The starting design was a 67-residue minibinder that laid two helices against a PRC-barrel domain-containing protein from Streptomyces. All structures and outcomes here were computed, not measured.

Target: MLFSEARGRPVIDLATAEAVGTISTCTLAGSPARITGLRLKAKGRARPEVDWDRIHAFGSDAVTVDAGDRIRDERDIEPSDPAHSRHDPLDKPVLAETGAGGGTLMDIDFDEATGEVRHLITTDGRITGDHLLEVGSYATIVTD

Starting binder: SEEEVLEFMRDLAPVIIDRPDPSYDFEKKMRGAYKQVSKAMGLEDDPELQAEFEELLEIVKAIKAAQ

Here is the predicted structure of the unmutated complex.
Amino acid sequence: MLFSEARGRPVIDLATAEAVGTISTCTLAGSPARITGLRLKAKGRARPEVDWDRIHAFGSDAVTVDAGDRIRDERDIEPSDPAHSRHDPLDKPVLAETGAGGGTLMDIDFDEATGEVRHLITTDGRITGDHLLEVGSYATIVTD
Amino acid sequence: SEEEVLEFMRDLAPVIIDRPDPSYDFEKKMRGAYKQVSKAMGLEDDPELQAEFEELLEIVKAIKAAQ
Repeated sequence: MLFSEARGRPVIDLATAEAVGTISTCTLAGSPARITGLRLKAKGRARPEVDWDRIHAFGSDAVTVDAGDRIRDERDIEPSDPAHSRHDPLDKPVLAETGAGGGTLMDIDFDEATGEVRHLITTDGRITGDHLLEVGSYATIVTD
Repeated sequence: SEEEVLEFMRDLAPVIIDRPDPSYDFEKKMRGAYKQVSKAMGLEDDPELQAEFEELLEIVKAIKAAQ
């Protein structure tokens, strides 16, 4: 499915039976190409983030998570936490490791059951997910 | 922009440095990528940018040597 189709879906924490927020963006990693987490829009200044491994079901009407106390605000993640190096890739440049341009990342085609990234959808076309190397603070890095 | 070139190179550095193959010439790869992205942005004759890149490259070389 496309990530743009998932954006805005409510996220329900099964541990509390409460809505945590709505899907805003995600984080990615390569090797293997996968969604690592969801970043949510919530009321006020809260910026909740849910790890992919806490997703119970990725439903068409809602996403359910069993996160409990594992829902973190992305602004509060400690520099020593592996999640601190995760970045939102959407609307940012795509570049090859050679420096060749790949356009802007517009959407992500992913498997809602596993989080596998099948394709990166860019302004320059589709890139197969197995070419994803890393998501940096500035750009998504791909292999040729 | 000059800052965008450097931001890209900072993002690229960990990708390149983590390659396990000892025959992988990470310095040549970083210089090639710098040359290509700076040329695409019209900055290939910018000595201040070149100096900033060389500083980044020296840091990357030091990190690799410590591994």

On the binder's first helix, Phe8 nestled among the target's Leu95, Gly99, Tyr138 and Ile141, while Asp11 hydrogen-bonded to the target loop around Ser137. The second helix rested on the target's Thr98 to Ala100. This design was the initial reference, the best so far against which edits were judged.

Round 1 scored aspartate in place of Arg19 and histidine in place of Gln36. The predicted verdict was a loss. His36 kept glutamine's contacts with the target's Gly99 and Ala100, but Arg19's salt bridge to target Glu97 vanished. Although the binder's Lys29 picked up that pairing, swapping a positive charge for a negative one near glutamate probably hurt.

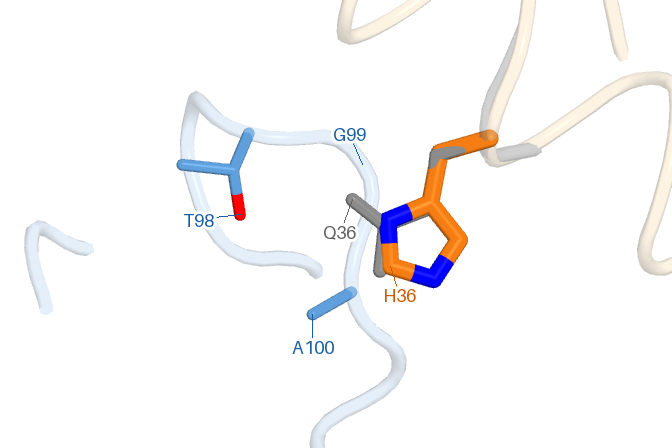
Histidine in place of Gln36 by target Thr98, Gly99 and Ala100, with the old side chain gray, the new one orange and the target's residues blue. These views use one predicted model apiece and draw its polar contacts as dashes; some don't hold up in repeat predictions, and the text doesn't count them.

In round 2, with glutamine in place of Leu12 and asparagine in place of Arg19, predicted affinity came out far behind the reference. Both original residues had touched target Glu97, through packing and charge respectively. The variant could not be placed reliably, so any new contacts were unknown.

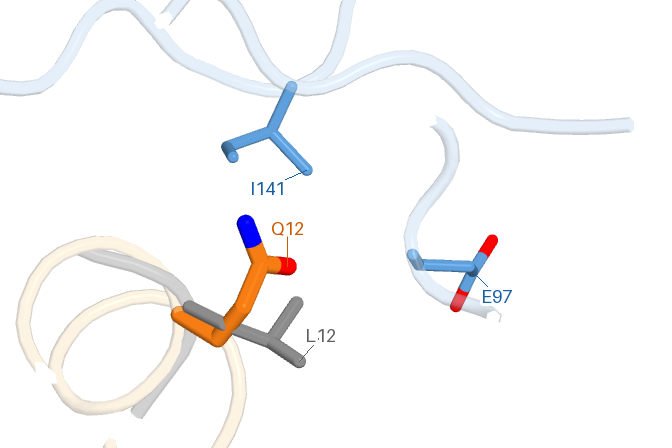
Glutamine in place of Leu12 near target Glu97 and Ile141, overlaid on the earlier pose.

When round 3 put tryptophan in place of Glu7 and asparagine in place of Ala33, predicted affinity fell sharply. Glu7 had leaned on target Tyr138, and Ala33 on target Thr98. Either larger side chain might have crowded the interface, but no dependable pose emerged to show it.

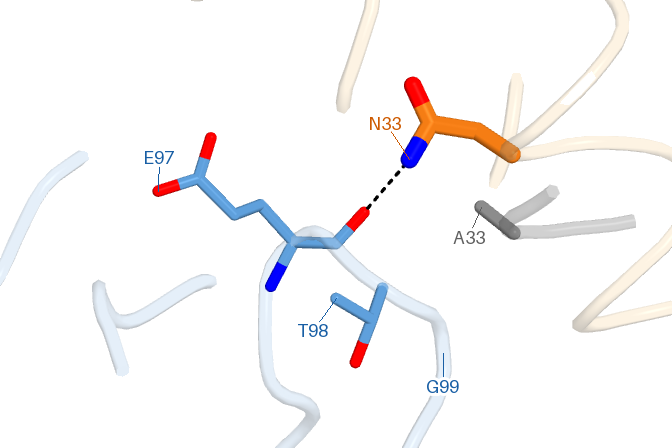
Asparagine in place of Ala33 near target Glu97, Thr98 and Gly99.

Round 4 tried histidine in place of Asp11 and tryptophan in place of Gln36, for a large predicted loss. Asp11 had hydrogen-bonded to the backbone of target Ser137, Tyr138 and Ala139. A compact carboxylate suits backbone NH groups in a way histidine cannot easily copy, though with the pose uncertain, tryptophan's bulk remained a suspect too.

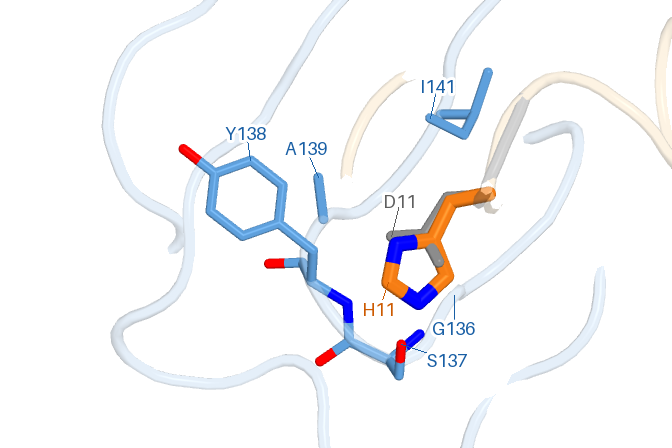
Histidine in place of Asp11 by target Gly136 to Ala139, overlaid on the earlier pose.

Round 5's variant, with alanine in place of Val37 and glutamate in place of Ala40, came out ahead in predicted affinity. Val37 had grazed target Leu95 and Gly99, whereas Ala37 grazed only Gly99. Glu40 just reached target Gly99 to Gly101, where alanine had made no lasting contact, and the binder's Val15 slipped off target Ile141. These small shifts did not clearly explain the gain. Both edits joined the reference.

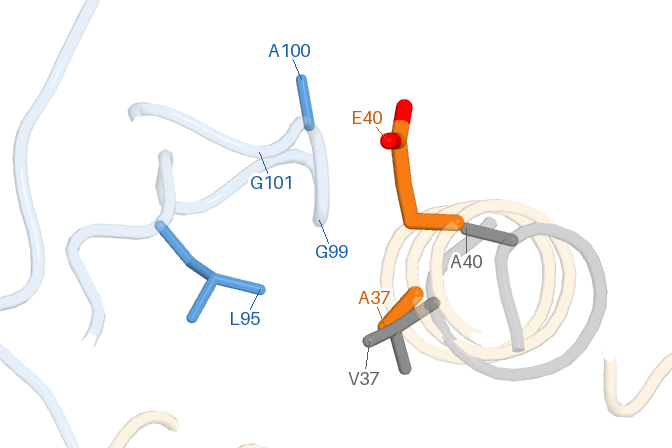
Alanine in place of Val37 and glutamate in place of Ala40, near target Leu95 and Gly99 to Gly101.

With arginine in place of Glu7 and glutamine in place of Leu12 in round 6, modelled affinity dropped steeply, leaving no trustworthy pose. Gln12 had now featured in two heavy losses, suggesting that the spot beside target Glu97 preferred a hydrocarbon, although the reversed charge beside target Tyr138 could also have mattered.

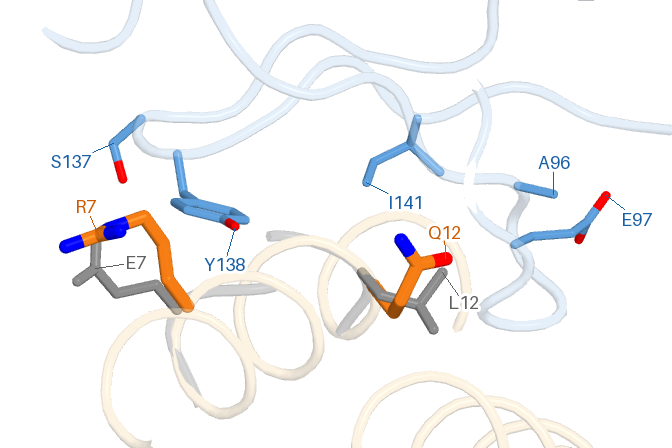
Arginine in place of Glu7 and glutamine in place of Leu12, near target Glu97 and Tyr138, overlaid on the earlier pose.

Round 7 scored tyrosine in place of Phe8 and histidine in place of Lys29. The computed verdict was a gain. Tyr8 kept phenylalanine's packing and added hydrogen bonds to the backbone of target Ala96, Glu97 and Gly99, its hydroxyl apparently finding polar partners at the pocket's edge. His29 packed against target Glu97 and bonded to its backbone, where lysine had had no stable contact. Either edit could have helped, and both were carried forward.

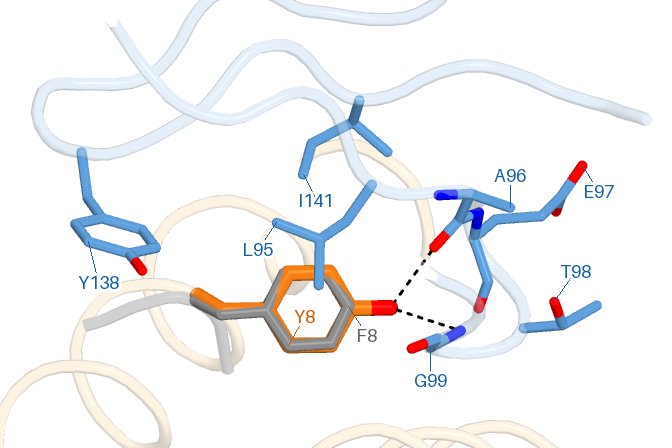
Tyrosine in place of Phe8 among target Leu95 to Gly99, Tyr138 and Ile141.

In round 8, histidine in place of Asp11 with tyrosine in place of His29 finished far behind the reference in predicted affinity. No reliable pose remained. The edits removed side chains that had bonded to target backbone on both sides of the site, at Ser137 to Ala139 and at Glu97.

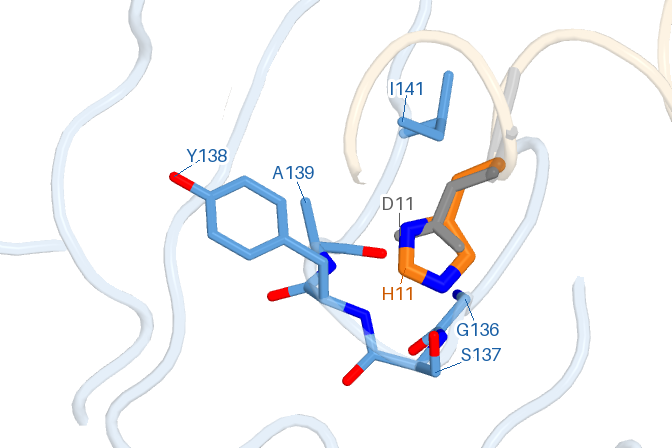
Histidine in place of Asp11 near target Gly136 to Ala139 and Ile141, overlaid on the earlier pose.

When round 9 put valine in place of Tyr8 and valine in place of Glu40, expected affinity plunged. Glu40 had by then settled against target Ala100. The pose was unresolved, but valine has neither tyrosine's reach nor its hydroxyl, and plausibly left the pocket underfilled.

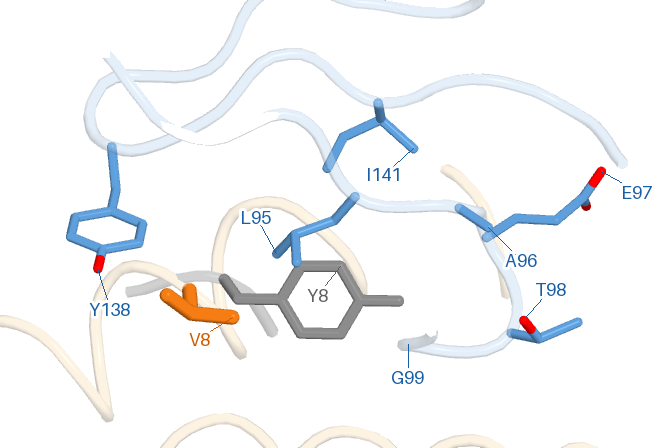
Valine in place of Tyr8 near target Leu95, Gly99, Tyr138 and Ile141.

Round 10 tested phenylalanine in place of Tyr8 and glutamate in place of Asp11, and the prediction was a heavy loss. Phe8 gave up tyrosine's backbone bonds and its packing on target Tyr138. Glu11 bonded to target Ser137 but no longer to Tyr138 or Ala139, and the binder's Glu4 lost its hydrogen bond to target Tyr138. A few new contacts elsewhere did not compensate. Glutamate was probably too long for the loop, though the missing hydroxyl confounded the comparison.

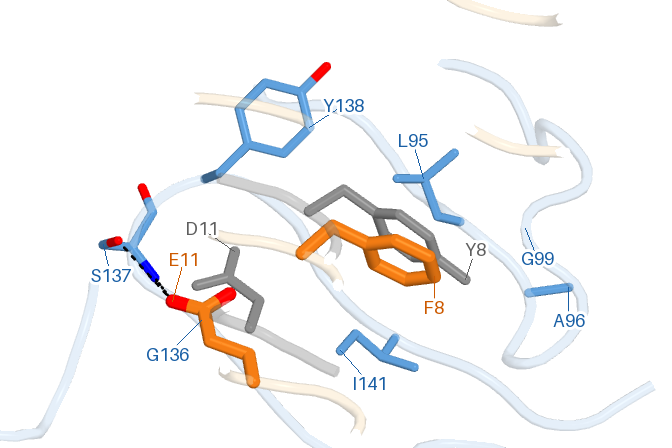
Phenylalanine in place of Tyr8 and glutamate in place of Asp11, near target Leu95, Gly99 and Gly136 to Tyr138.

The round 11 variant, with valine in place of Pro14 and alanine in place of Lys28, came out even in predicted affinity. Val14 packed on target Glu134, which proline had only brushed, and the binder's Val15 regained target Ile141. Position 28 stayed clear of the target. The extra packing brought no evident benefit, and the reference stood.

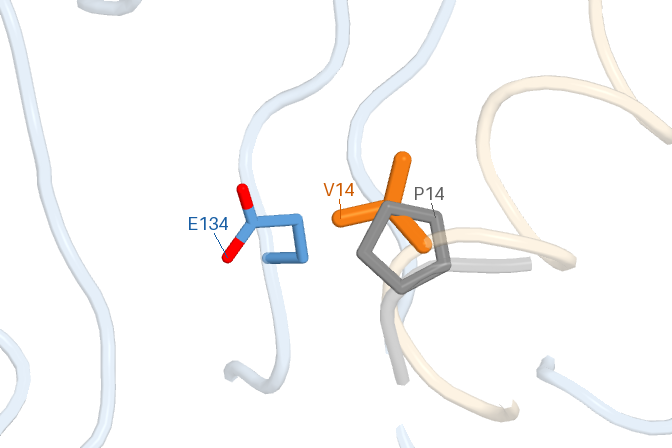
Valine in place of Pro14 beside target Glu134.

With methionine in place of Ser38 and serine in place of Asp46 in round 12, computed affinity rose. Neither position, on the second helix and in a loop respectively, held a contact with the target before or after. The binder's Glu40, however, now packed on target Gly101 and bonded to its backbone, hinting at an indirect adjustment of the helix. Both edits entered the reference.

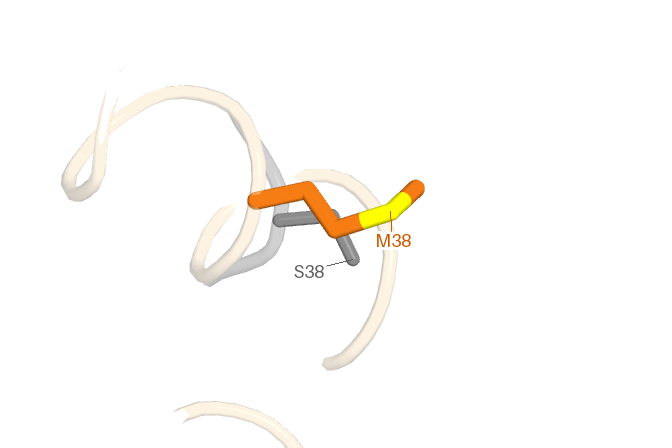
Methionine in place of Ser38, with no target residue close enough to draw.

Round 13 scored glutamine in place of Tyr8 and lysine in place of Leu12. The predicted verdict was a large loss, without a credible pose. Trading the ring and its hydrophobic neighbor for flexible polar chains probably weakened the central packing, even though lysine could in principle pair with target Glu97.

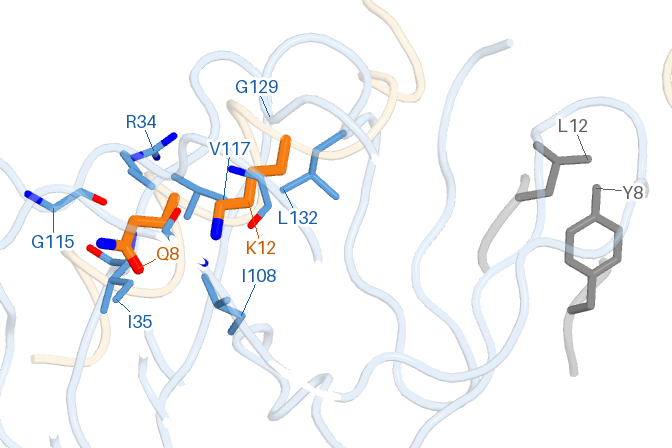
Glutamine in place of Tyr8 and lysine in place of Leu12, overlaid on the earlier pose, with target residues including Arg34, Ile108 and Leu132.

In round 14, tryptophan in place of Tyr8 with phenylalanine in place of Val15 fell far behind in modelled affinity. Val15 had sat against target Leu133 and Glu134. Both edits added bulk, and tryptophan lacks tyrosine's hydroxyl, but the pose was too uncertain to confirm crowding.

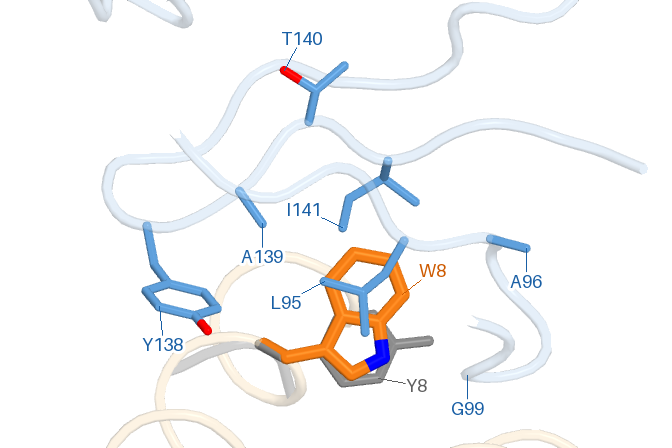
Tryptophan in place of Tyr8 near target Leu95, Tyr138 and Ile141, overlaid on the earlier pose.

When round 15 put asparagine in place of Gln36 and alanine in place of Lys39, predicted affinity held. Asn36 stayed on target Gly99 and exchanged glutamine's packing on Thr98 for a bond to its backbone, apparently an even trade. Position 39 remained out of contact, and neither edit was kept.

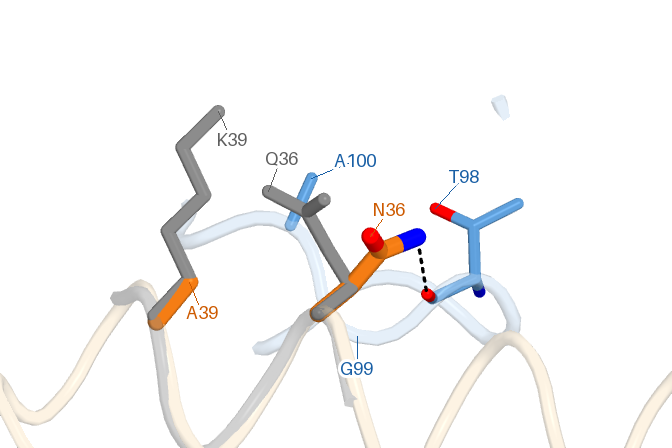
Asparagine in place of Gln36 and alanine in place of Lys39, with target Thr98 to Ala100.

Round 16 paired proline in place of Phe26 with asparagine in place of Gln36, and the predicted verdict was neutral. Asn36 again bonded to the backbone of target Thr98, while neither residue at position 26 engaged the target. The reference was unchanged.

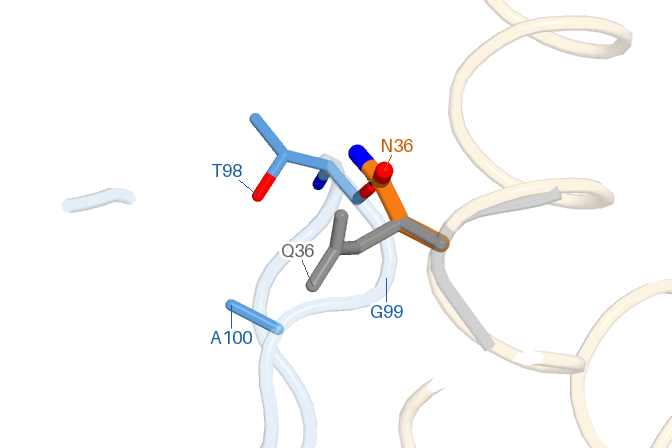
Asparagine in place of Gln36 beside target Thr98, Gly99 and Ala100.

The best design was therefore the one from round 12, carrying Tyr8, His29, Ala37, Met38, Glu40 and Ser46. Its interface was confidently modelled, and its predicted binding was far better than the starting design's.

Final binder: SEEEVLEYMRDLAPVIIDRPDPSYDFEKHMRGAYKQAMKEMGLEDSPELQAEFEELLEIVKAIKAAQ

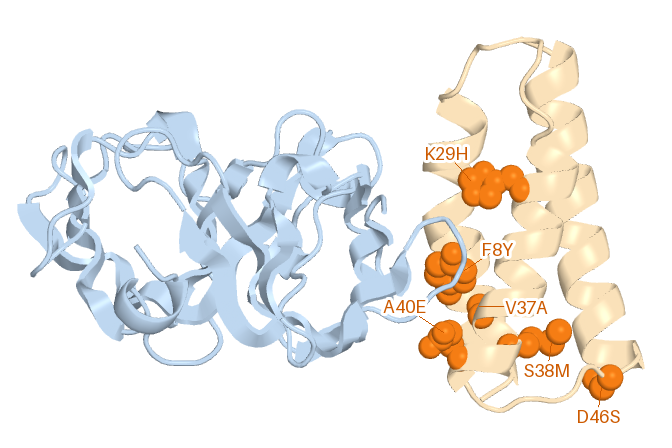
The final complex, with the target pale blue, the binder pale orange and the changed side chains as orange spheres.

Edits always came in pairs, so individual preferences are inferences. The predictions favor a binder that fills the pocket by target Leu95 and Ile141 and hydrogen-bonds to the backbone on either side. That means tyrosine at binder position 8, supplying both ring and hydroxyl, and a short aspartate at 11 for target Ser137 to Ala139. Around target Glu97, they favor hydrophobic Leu12, positive Arg19 and hydrogen-bonding His29. Small Ala33, a modest amide at 36 and a long, polar Glu40 suit target Thr98 to Gly101, while the binder's Glu4, Glu7 and Met41 flank target Tyr138.

The predictions argue against replacing Tyr8 or Asp11, even with close relatives, putting polar residues at 12, or removing the positive charge at 19. Bulky aromatics at 7, 15 or 36 appeared only in variants predicted to bind far more weakly.